# A helical minibinder for a DUF2846 domain-containing protein

The target is a DUF2846 domain-containing protein from the Pseudomonas putida group.

Target sequence: MRSFFNFKAYSVVTLAALVSACASPFSEPEIKPAHLKVYDSLTKRVLVVEAIDDTYVGASGVYDIQPGAHEIKVNISGAKELPKGRGCSRTLKHHRFQSEQVYAVVESYWDGVPSVVLKGARGEIFAHEDISDCII

Starting binder: QQQEERQRQLREQYYEFAMQFFQMDYQFEHILHQLKKLIEEDNDEEVKRMYRQVLQQYEQAQQYFMQQLEQFEQQLNQ

Predicted structure:
Amino acid sequence: MRSFFNFKAYSVVTLAALVSACASPFSEPEIKPAHLKVYDSLTKRVLVVEAIDDTYVGASGVYDIQPGAHEIKVNISGAKELPKGRGCSRTLKHHRFQSEQVYAVVESYWDGVPSVVLKGARGEIFAHEDISDCII
Amino acid sequence: QQQEERQRQLREQYYEFAMQFFQMDYQFEHILHQLKKLIEEDNDEEVKRMYRQVLQQYEQAQQYFMQQLEQFEQQLNQ
């Protein structure tokens, strides 16, 4: 049964057609950001977004992210001293942040492995990175 | 005009509700993980029973939140 891959292909074709139809001379609509929230870990570690698309950002619990593909660099620090006194960093990549949607960066588990995870509002897991080396 | 204000208010409620879901989801996942580790260490039948009960509560809570989010999305699309 090939329906799963065929449905993905139809989705891509539909998006391409919409972009072509939007080549209008009228003013472009206002683009509303996605919302990203960072949660503290229940395990005493602190998650901090360091950078978005390799651009350093100030420490905050909430960020506005333009729709589209973005890379979220997250620092994971805890009570334990790490080599050279620095925290551990991981990059969460997601190709389709959507306007006005809510995303969360949380420490969790992926397939039993301690991970930092990018979640959507419905509990979707859009990205995950193993942090086992960070929590010795 | 008034419909635009209602849409804005619904969207903010949707955002706040989604954040509550994220917090609940993480708390359950953490508890389940701790119980699973205890089962692997001691293979305790009482802990296994607790694991199954918490998992059932988690699944019920997820169903409730998903139903509420779907209602918000339907209202936002009207």
């Amino acid at each position: 049964m090939r329906s799963f891959f065929n449905f993905k292909a139809y989705s891509v074709v539909t998006l391409a057609a919409l972009v072509s139809a939007c080549a209008s001379p009228f003013s472009e609509p206002e683009i509303k950001p996605a919302h990203l929230k960072v949660y503290d870990s229940l395990t005493k570690r602190v998650l901090v977004v360091e950078a978005i698309d390799d651009t350093y950002v100030g420490a905050s619990g909430v960020y506005d992210i333009q729709p589209g593909a973005h890379e979220i660099k997250v620092n994971i620090s805890g009570a334990k001293e790490l080599p050279k006194g620095r925290g551990c960093s991981r990059t969460l990549k997601h190709h389709r942040f959507q306007s006005e949607q809510v995303y969360a960066v949380v420490e969790s588990y992926w397939d039993g492995v301690p991970s930092v995870v990018l979640k959507g509002a419905r509990g979707e897991i859009f990205a995950h990175e193993d942090i086992s080396d960070c929590i010795i | 005009q008034q419909q635009e204000e209602r849409q804005r208010q619904l969207r903010e409620q949707y955002y706040e509700f989604a954040m509550q879901f994220f917090q609940m989801d993480y708390q359950f996942e953490h508890i389940l993980h701790q119980l699973k580790k205890l089962i692997e260490e001691d293979n305790d039948e009482e802990v296994k029973r607790m694991y199954r009960q918490v998992l059932q509560q988690y699944e019920q809570a997820q169903q409730y939140f998903m139903q509420q989010l779907e209602q918000f999305e339907q209202q936002l699309n009207q």

All structures and binding effects described here are computational predictions, and none has been measured.

## The first helix and the target's loops

Against the template (the best design so far, here the starting binder), the R11->I/L69->E mutant is predicted to lose on affinity. Binder R11, on the first helix, forms a salt bridge with target E100, which isoleucine cannot do. On the second helix, L69 only grazes target A121, and glutamate replaces its hydrocarbon with a charge. The mutant cannot be placed reliably, so its contacts are unknown and the template stays.

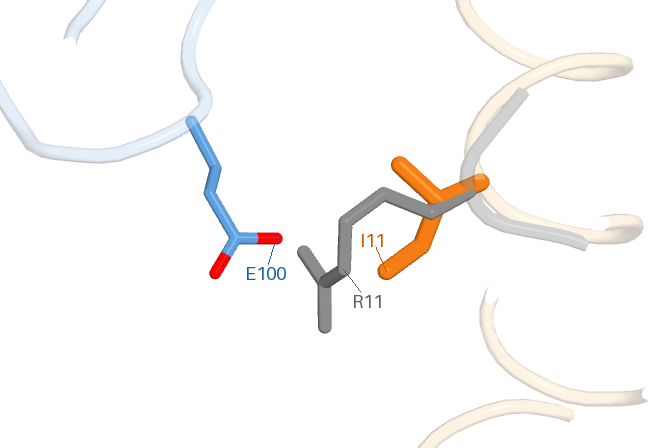
R11->I overlaid on the earlier pose near target E100, with the old side chain gray, the new one orange and target residues blue. The close-ups each come from a single predicted structure, whose polar contacts are dashed; the text counts only contacts that most of the models share.

The F22->Y/Y26->N mutant is thought to leave this binder less able to bind the target. Binder F22 lies among target Y39, V102, Y103, A104, G120 and A121, a largely nonpolar patch that may accept a hydroxyl poorly. Binder Y26 hydrogen-bonds to target S41 and the L42 backbone, which the shorter asparagine might not reach. No dependable pose emerges to test either idea.

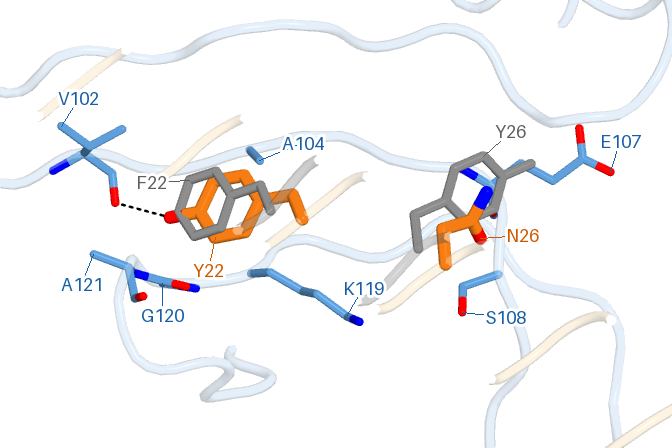
F22->Y/Y26->N with target V102, A104, E107, S108, K119, G120 and A121.

Here's what Q23->Y/H33->Y does to this binder in the model: it keeps affinity about unchanged. Binder position 23 trades contact with target Y39 for L42, while the new ring at 33 still rests against target Y109. Elsewhere, binder Y15 gains a hydrogen bond to target H35, and binder E29 loses its links to target S108 and K119. Gains and losses may cancel, and neither edit is kept.

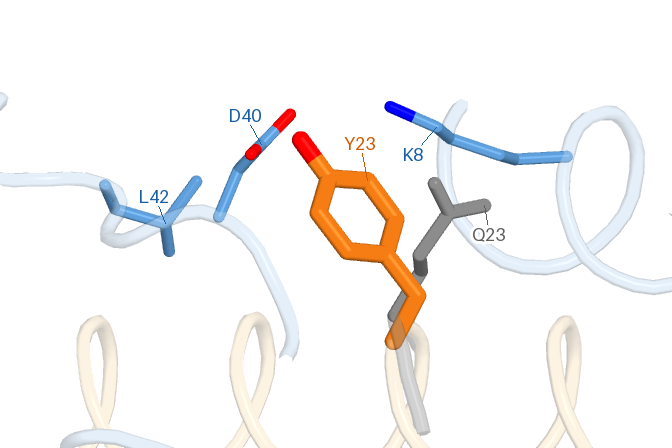
Q23->Y with target K8, D40 and L42, the old binder overlaid on the new pose.

The short version for A18->I/Y26->Q: much better predicted binding. Binder A18 touches only target V102, whereas the larger isoleucine also reaches A121. Binder Q26 gives up the tyrosine's hydrogen bonds but stays against target L42 and bonds to the backbone of target D40 and E107. Its amide can both donate and accept hydrogen bonds, which suits exposed loop backbone. Either edit or both may account for the gain, and both enter the template.

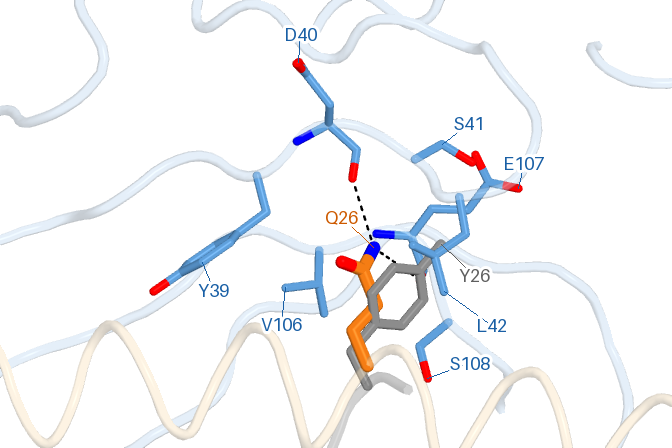
Y26->Q with target Y39, D40, S41, L42, V106, E107 and S108.

## Aromatic side chains and flanking charges

Against the template, the Y15->F/E73->R mutant is predicted to lose heavily on affinity. Binder Y15 sits against target H35 and V102 and hydrogen-bonds to H35 through a hydroxyl that phenylalanine lacks. Binder E73 pairs with target R122, so arginine would put like charges together. Both changes could hurt, but the modelled complex is too uncertain to separate them.

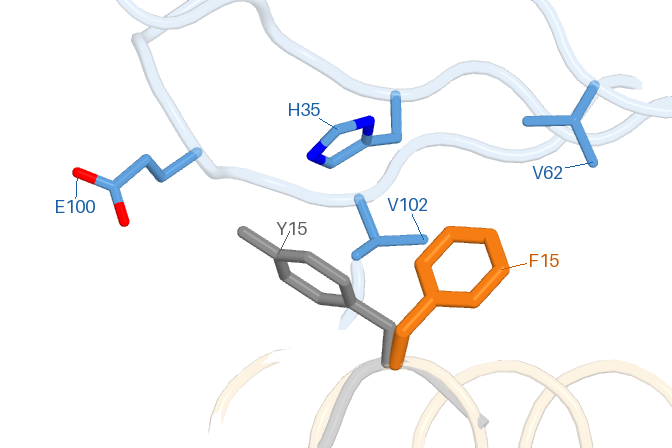
Y15->F overlaid on the earlier pose, with target H35, V62, E100 and V102.

The F22->I/E29->D mutant is thought to leave this binder less able to bind the target. Of the broad patch under binder F22, isoleucine retains only target Y39 and A104. Binder D29 keeps the hydrogen bond to target S108 but loses the salt bridge to K119. The shrunken contact at 22 suggests that a branched side chain is a poor substitute for the flat ring.

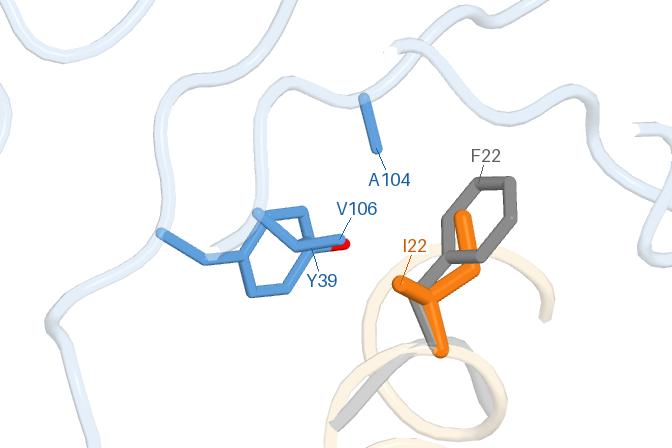
F22->I with target Y39, A104 and V106, the old binder overlaid on the new pose.

Here's what R11->Q/Q23->I does to this binder: it sharply lowers predicted affinity. Glutamine removes the charge with which binder R11 pairs with target E100. Isoleucine replaces the flexible, polar binder Q23 beside target Y39 with a stiffer, nonpolar group. With no trustworthy pose, the loss cannot be traced to either edit.

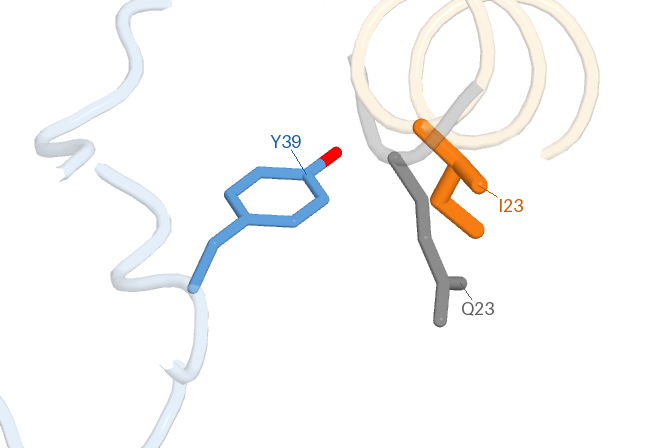
Q23->I beside target Y39.

The short version for Q23->W/H33->M: likely much worse binding in the model. Despite its size, binder W23 makes only glancing contact with target Y39. Binder M33 keeps the histidine's contact with target Y109 but loses G112, and the whole binder shifts. Tyrosines were tolerated at both positions in the earlier template, so bulk alone is an unlikely explanation.

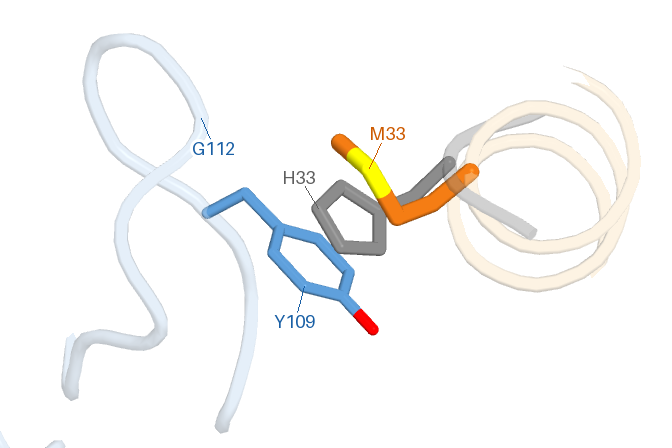
H33->M with target Y109 and G112.

Against the template, the H30->M/E73->Y mutant is predicted to lose by a wide margin on affinity. Binder H30 leans on target L42 and hydrogen-bonds to Y109, and methionine is suited only to the first role. Tyrosine at binder position 73 cannot form the salt bridge to target R122. The prediction offers no reliable arrangement for this mutant.

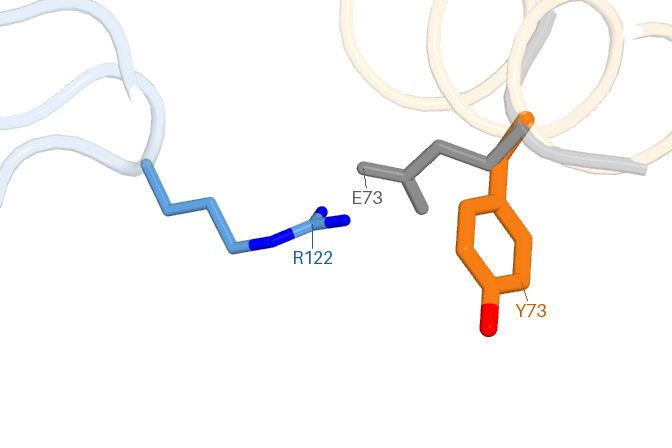
E73->Y overlaid on the earlier pose near target R122.

## Around target K37 and R122

The M19->W/E73->Y mutant is thought to leave this binder about as able to bind the target as before. Binder W19 preserves the methionine's contacts with target K37 and V102 and its backbone hydrogen bond to Y39, and it also reaches H35 and V62. Binder Y73 makes no lasting contact, and binder R11 comes near the like-charged target K32. The extra surface may offset these costs. Since E73->Y is tolerated here, H30->M becomes the likelier cause of the preceding loss. The template is unchanged.

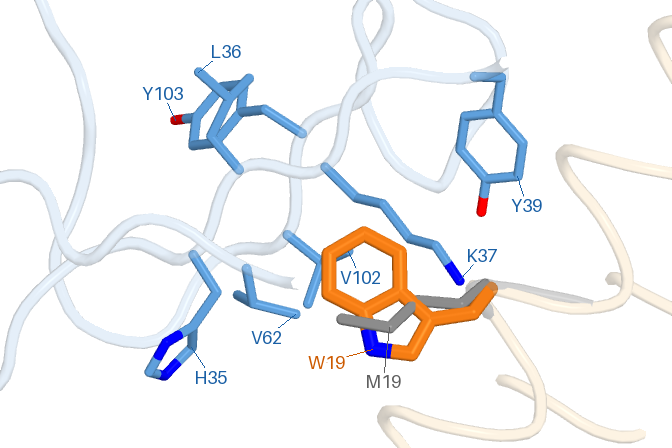
M19->W with target H35, L36, K37, Y39, V62, V102 and Y103.

Here's what Y15->L/L69->I does to this binder: it greatly lowers computed affinity. Leucine removes both the ring and the hydroxyl that binder Y15 presents to target H35. Isoleucine changes the shape of binder L69, which now lies against target R122, and is less favorable in a helix. The mutant's placement is uncertain, so these remain possible causes only.

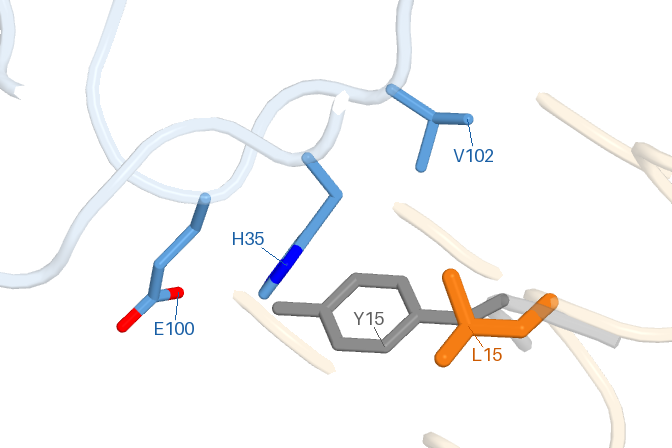
Y15->L with target H35, E100 and V102.

The short version for M19->L/E70->D: better predicted binding. Binder L19 keeps the contact with target K37 and the backbone hydrogen bond to Y39, though it lets go of V102. Binder E70 has no persistent partner, but the shorter aspartate forms a salt bridge with target R122. That pairing is a plausible source of the gain, although no mutant isolates it. Both edits join the template.

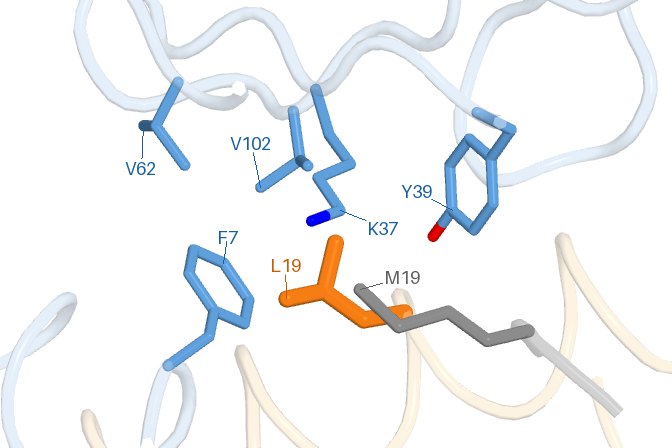
M19->L with target F7, K37, Y39, V62 and V102.

Against the template, the E12->P/L19->P/Q20->R/E29->Q mutant is predicted to lose badly on affinity. Binder positions 12 and 20 stay clear of the target before and after. Binder P19 touches target Y39 but loses the backbone hydrogen bond and the contact with K37. Binder Q29 merely brushes target S108 and Y109, without the glutamate's hydrogen bond or salt bridge. Proline lacks a backbone NH, so two of them probably disturb the main binding helix.

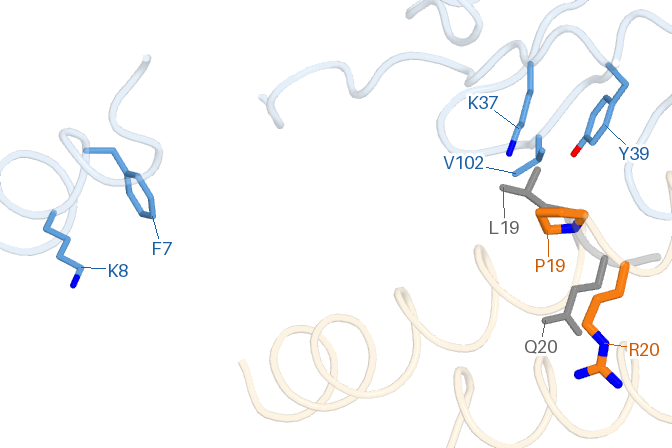
L19->P/Q20->R with target F7, K8, K37, Y39 and V102.

## The loops bearing target L42, Y109 and A121

The F17->L/Q27->I/Y58->K/F65->Y mutant is thought to leave this binder better able to bind the target. Binder F65 hardly reaches target A121, whereas tyrosine settles against it and hydrogen-bonds to its backbone. Binder position 27 still meets target L42, now with a nonpolar side chain that should suit leucine. Binder positions 17 and 58 have no stable target contact in either form. The gain comes even though binder E29 loses its bonds to target S108 and K119. All four edits are carried forward, with individual credit unresolved.

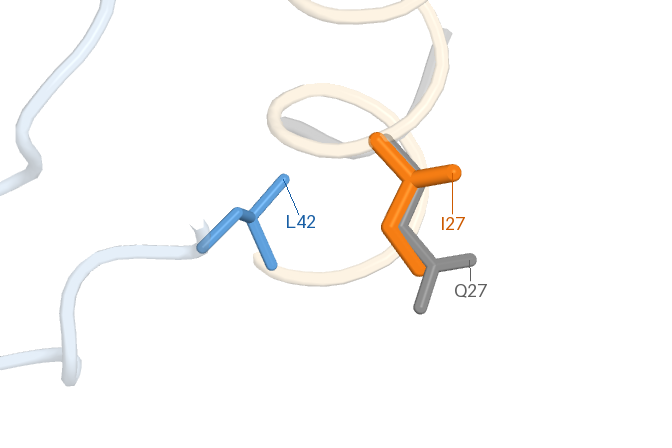
Q27->I beside target L42.

Here's what E29->D/R52->E does to this binder: it keeps predicted affinity roughly unchanged. Binder D29 restores the hydrogen bond to target S108 and the salt bridge to K119, while binder position 52 remains off the interface. These polar links seem to add little, perhaps because water competes for them. The template stays.

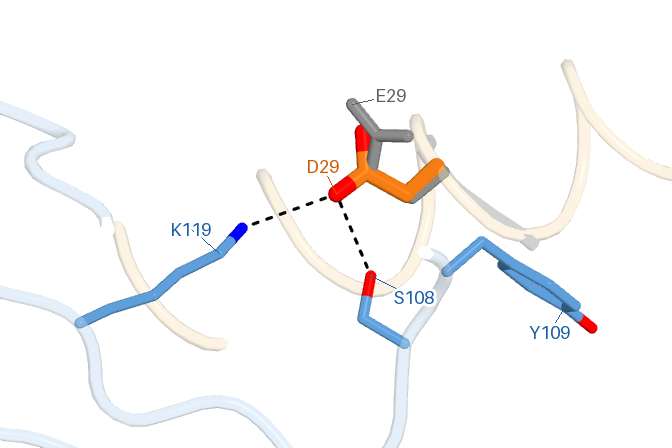
E29->D with target S108, Y109 and K119.

The short version for Y15->N/Q26->I/I27->V/E73->V: likely worse binding, as modelled. The binder adopts a different pose. Its position 15 leaves target H35 and V102 for S108 and Y109, while its I26 lands on target V102, unable to make the glutamine's hydrogen bonds. Binder V27 and V73 lose hold of target L42 and R122, respectively. Removing several anchors together probably allows the move.

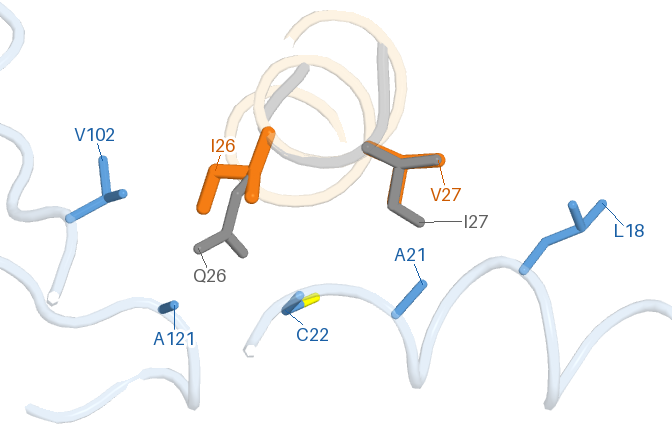
Q26->I/I27->V with target L18, A21, C22, V102 and A121, the old binder overlaid on the new pose.

Against the template, the F22->Y/L69->E mutant is predicted to lose substantially on affinity. Binder Y22 gains a hydrogen bond to the backbone of target G120, but of its former patch it rests only on Y39 and A104. Binder E69 stays against target R122 and adds a salt bridge. Meanwhile, binder L19 loses target K37 and its backbone bond to Y39, and binder Q23 loses target Y39. The new polar bonds apparently do not repay the disturbed fit.

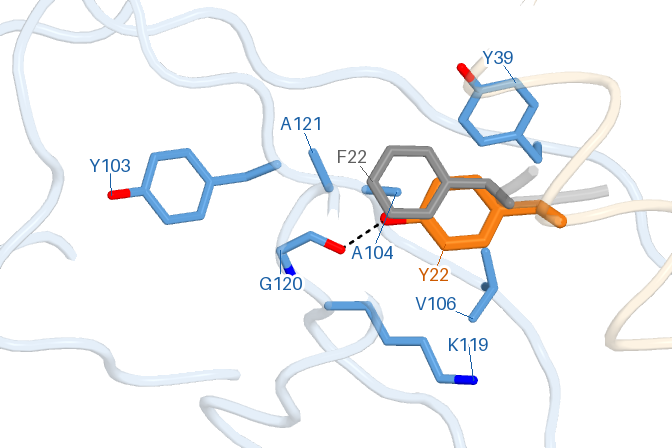
F22->Y with target Y39, Y103, A104, V106, K119, G120 and A121.

The M50->Q/F72->Y mutant is thought to leave this binder essentially just as able to bind the target. Both positions lie on the binder's second helix, and neither engages the target consistently before or after editing. Added polarity there seems to matter little, and the edits are not kept.

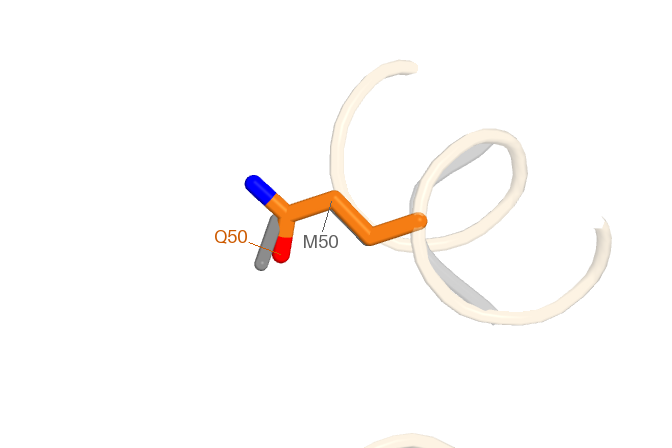
M50->Q, with no target residue close enough to be drawn.

## The assembled interface

The best design overall combines A18->I/Y26->Q, M19->L/E70->D and F17->L/Q27->I/Y58->K/F65->Y. It is predicted to bind far better than the starting binder, and its interface is modelled with confidence.

Final binder: QQQEERQRQLREQYYELILQFFQMDQIFEHILHQLKKLIEEDNDEEVKRMYRQVLQQKEQAQQYYMQQLDQFEQQLNQ

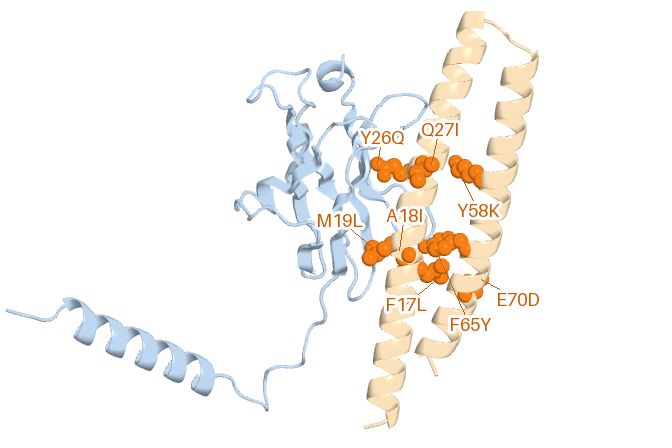
The whole final complex, with the target pale blue, the binder pale orange and side chains that differ from the start as orange spheres.

## What the target wants

The predictions favor a nonpolar center on the binder's first helix: phenylalanine at 22 over the target patch around Y39, A104 and G120, isoleucine at 18 between target V102 and A121, and leucine at 19 against target K37. Around it, they favor tyrosine at 15 by target H35, glutamine at 26 for the target's loop backbone, isoleucine at 27 by target L42, and histidines at 30 and 33 by target Y109. Binder Q23 rests on target Y39, and binder D25 pairs with target K119.

On the binder's second helix, the favored arrangement is tyrosine at 65 for the backbone of target A121, with M66, L69 and acidic residues at 70 and 73 around target R122.

Because edits came in groups, the cautions are inferences. The predictions argue against replacing binder F22 or Y15, putting proline in the first helix, or facing target R122 with a positive charge. They also give little reason to pursue extra salt bridges from binder positions 29 or 69, especially at the expense of the central fit.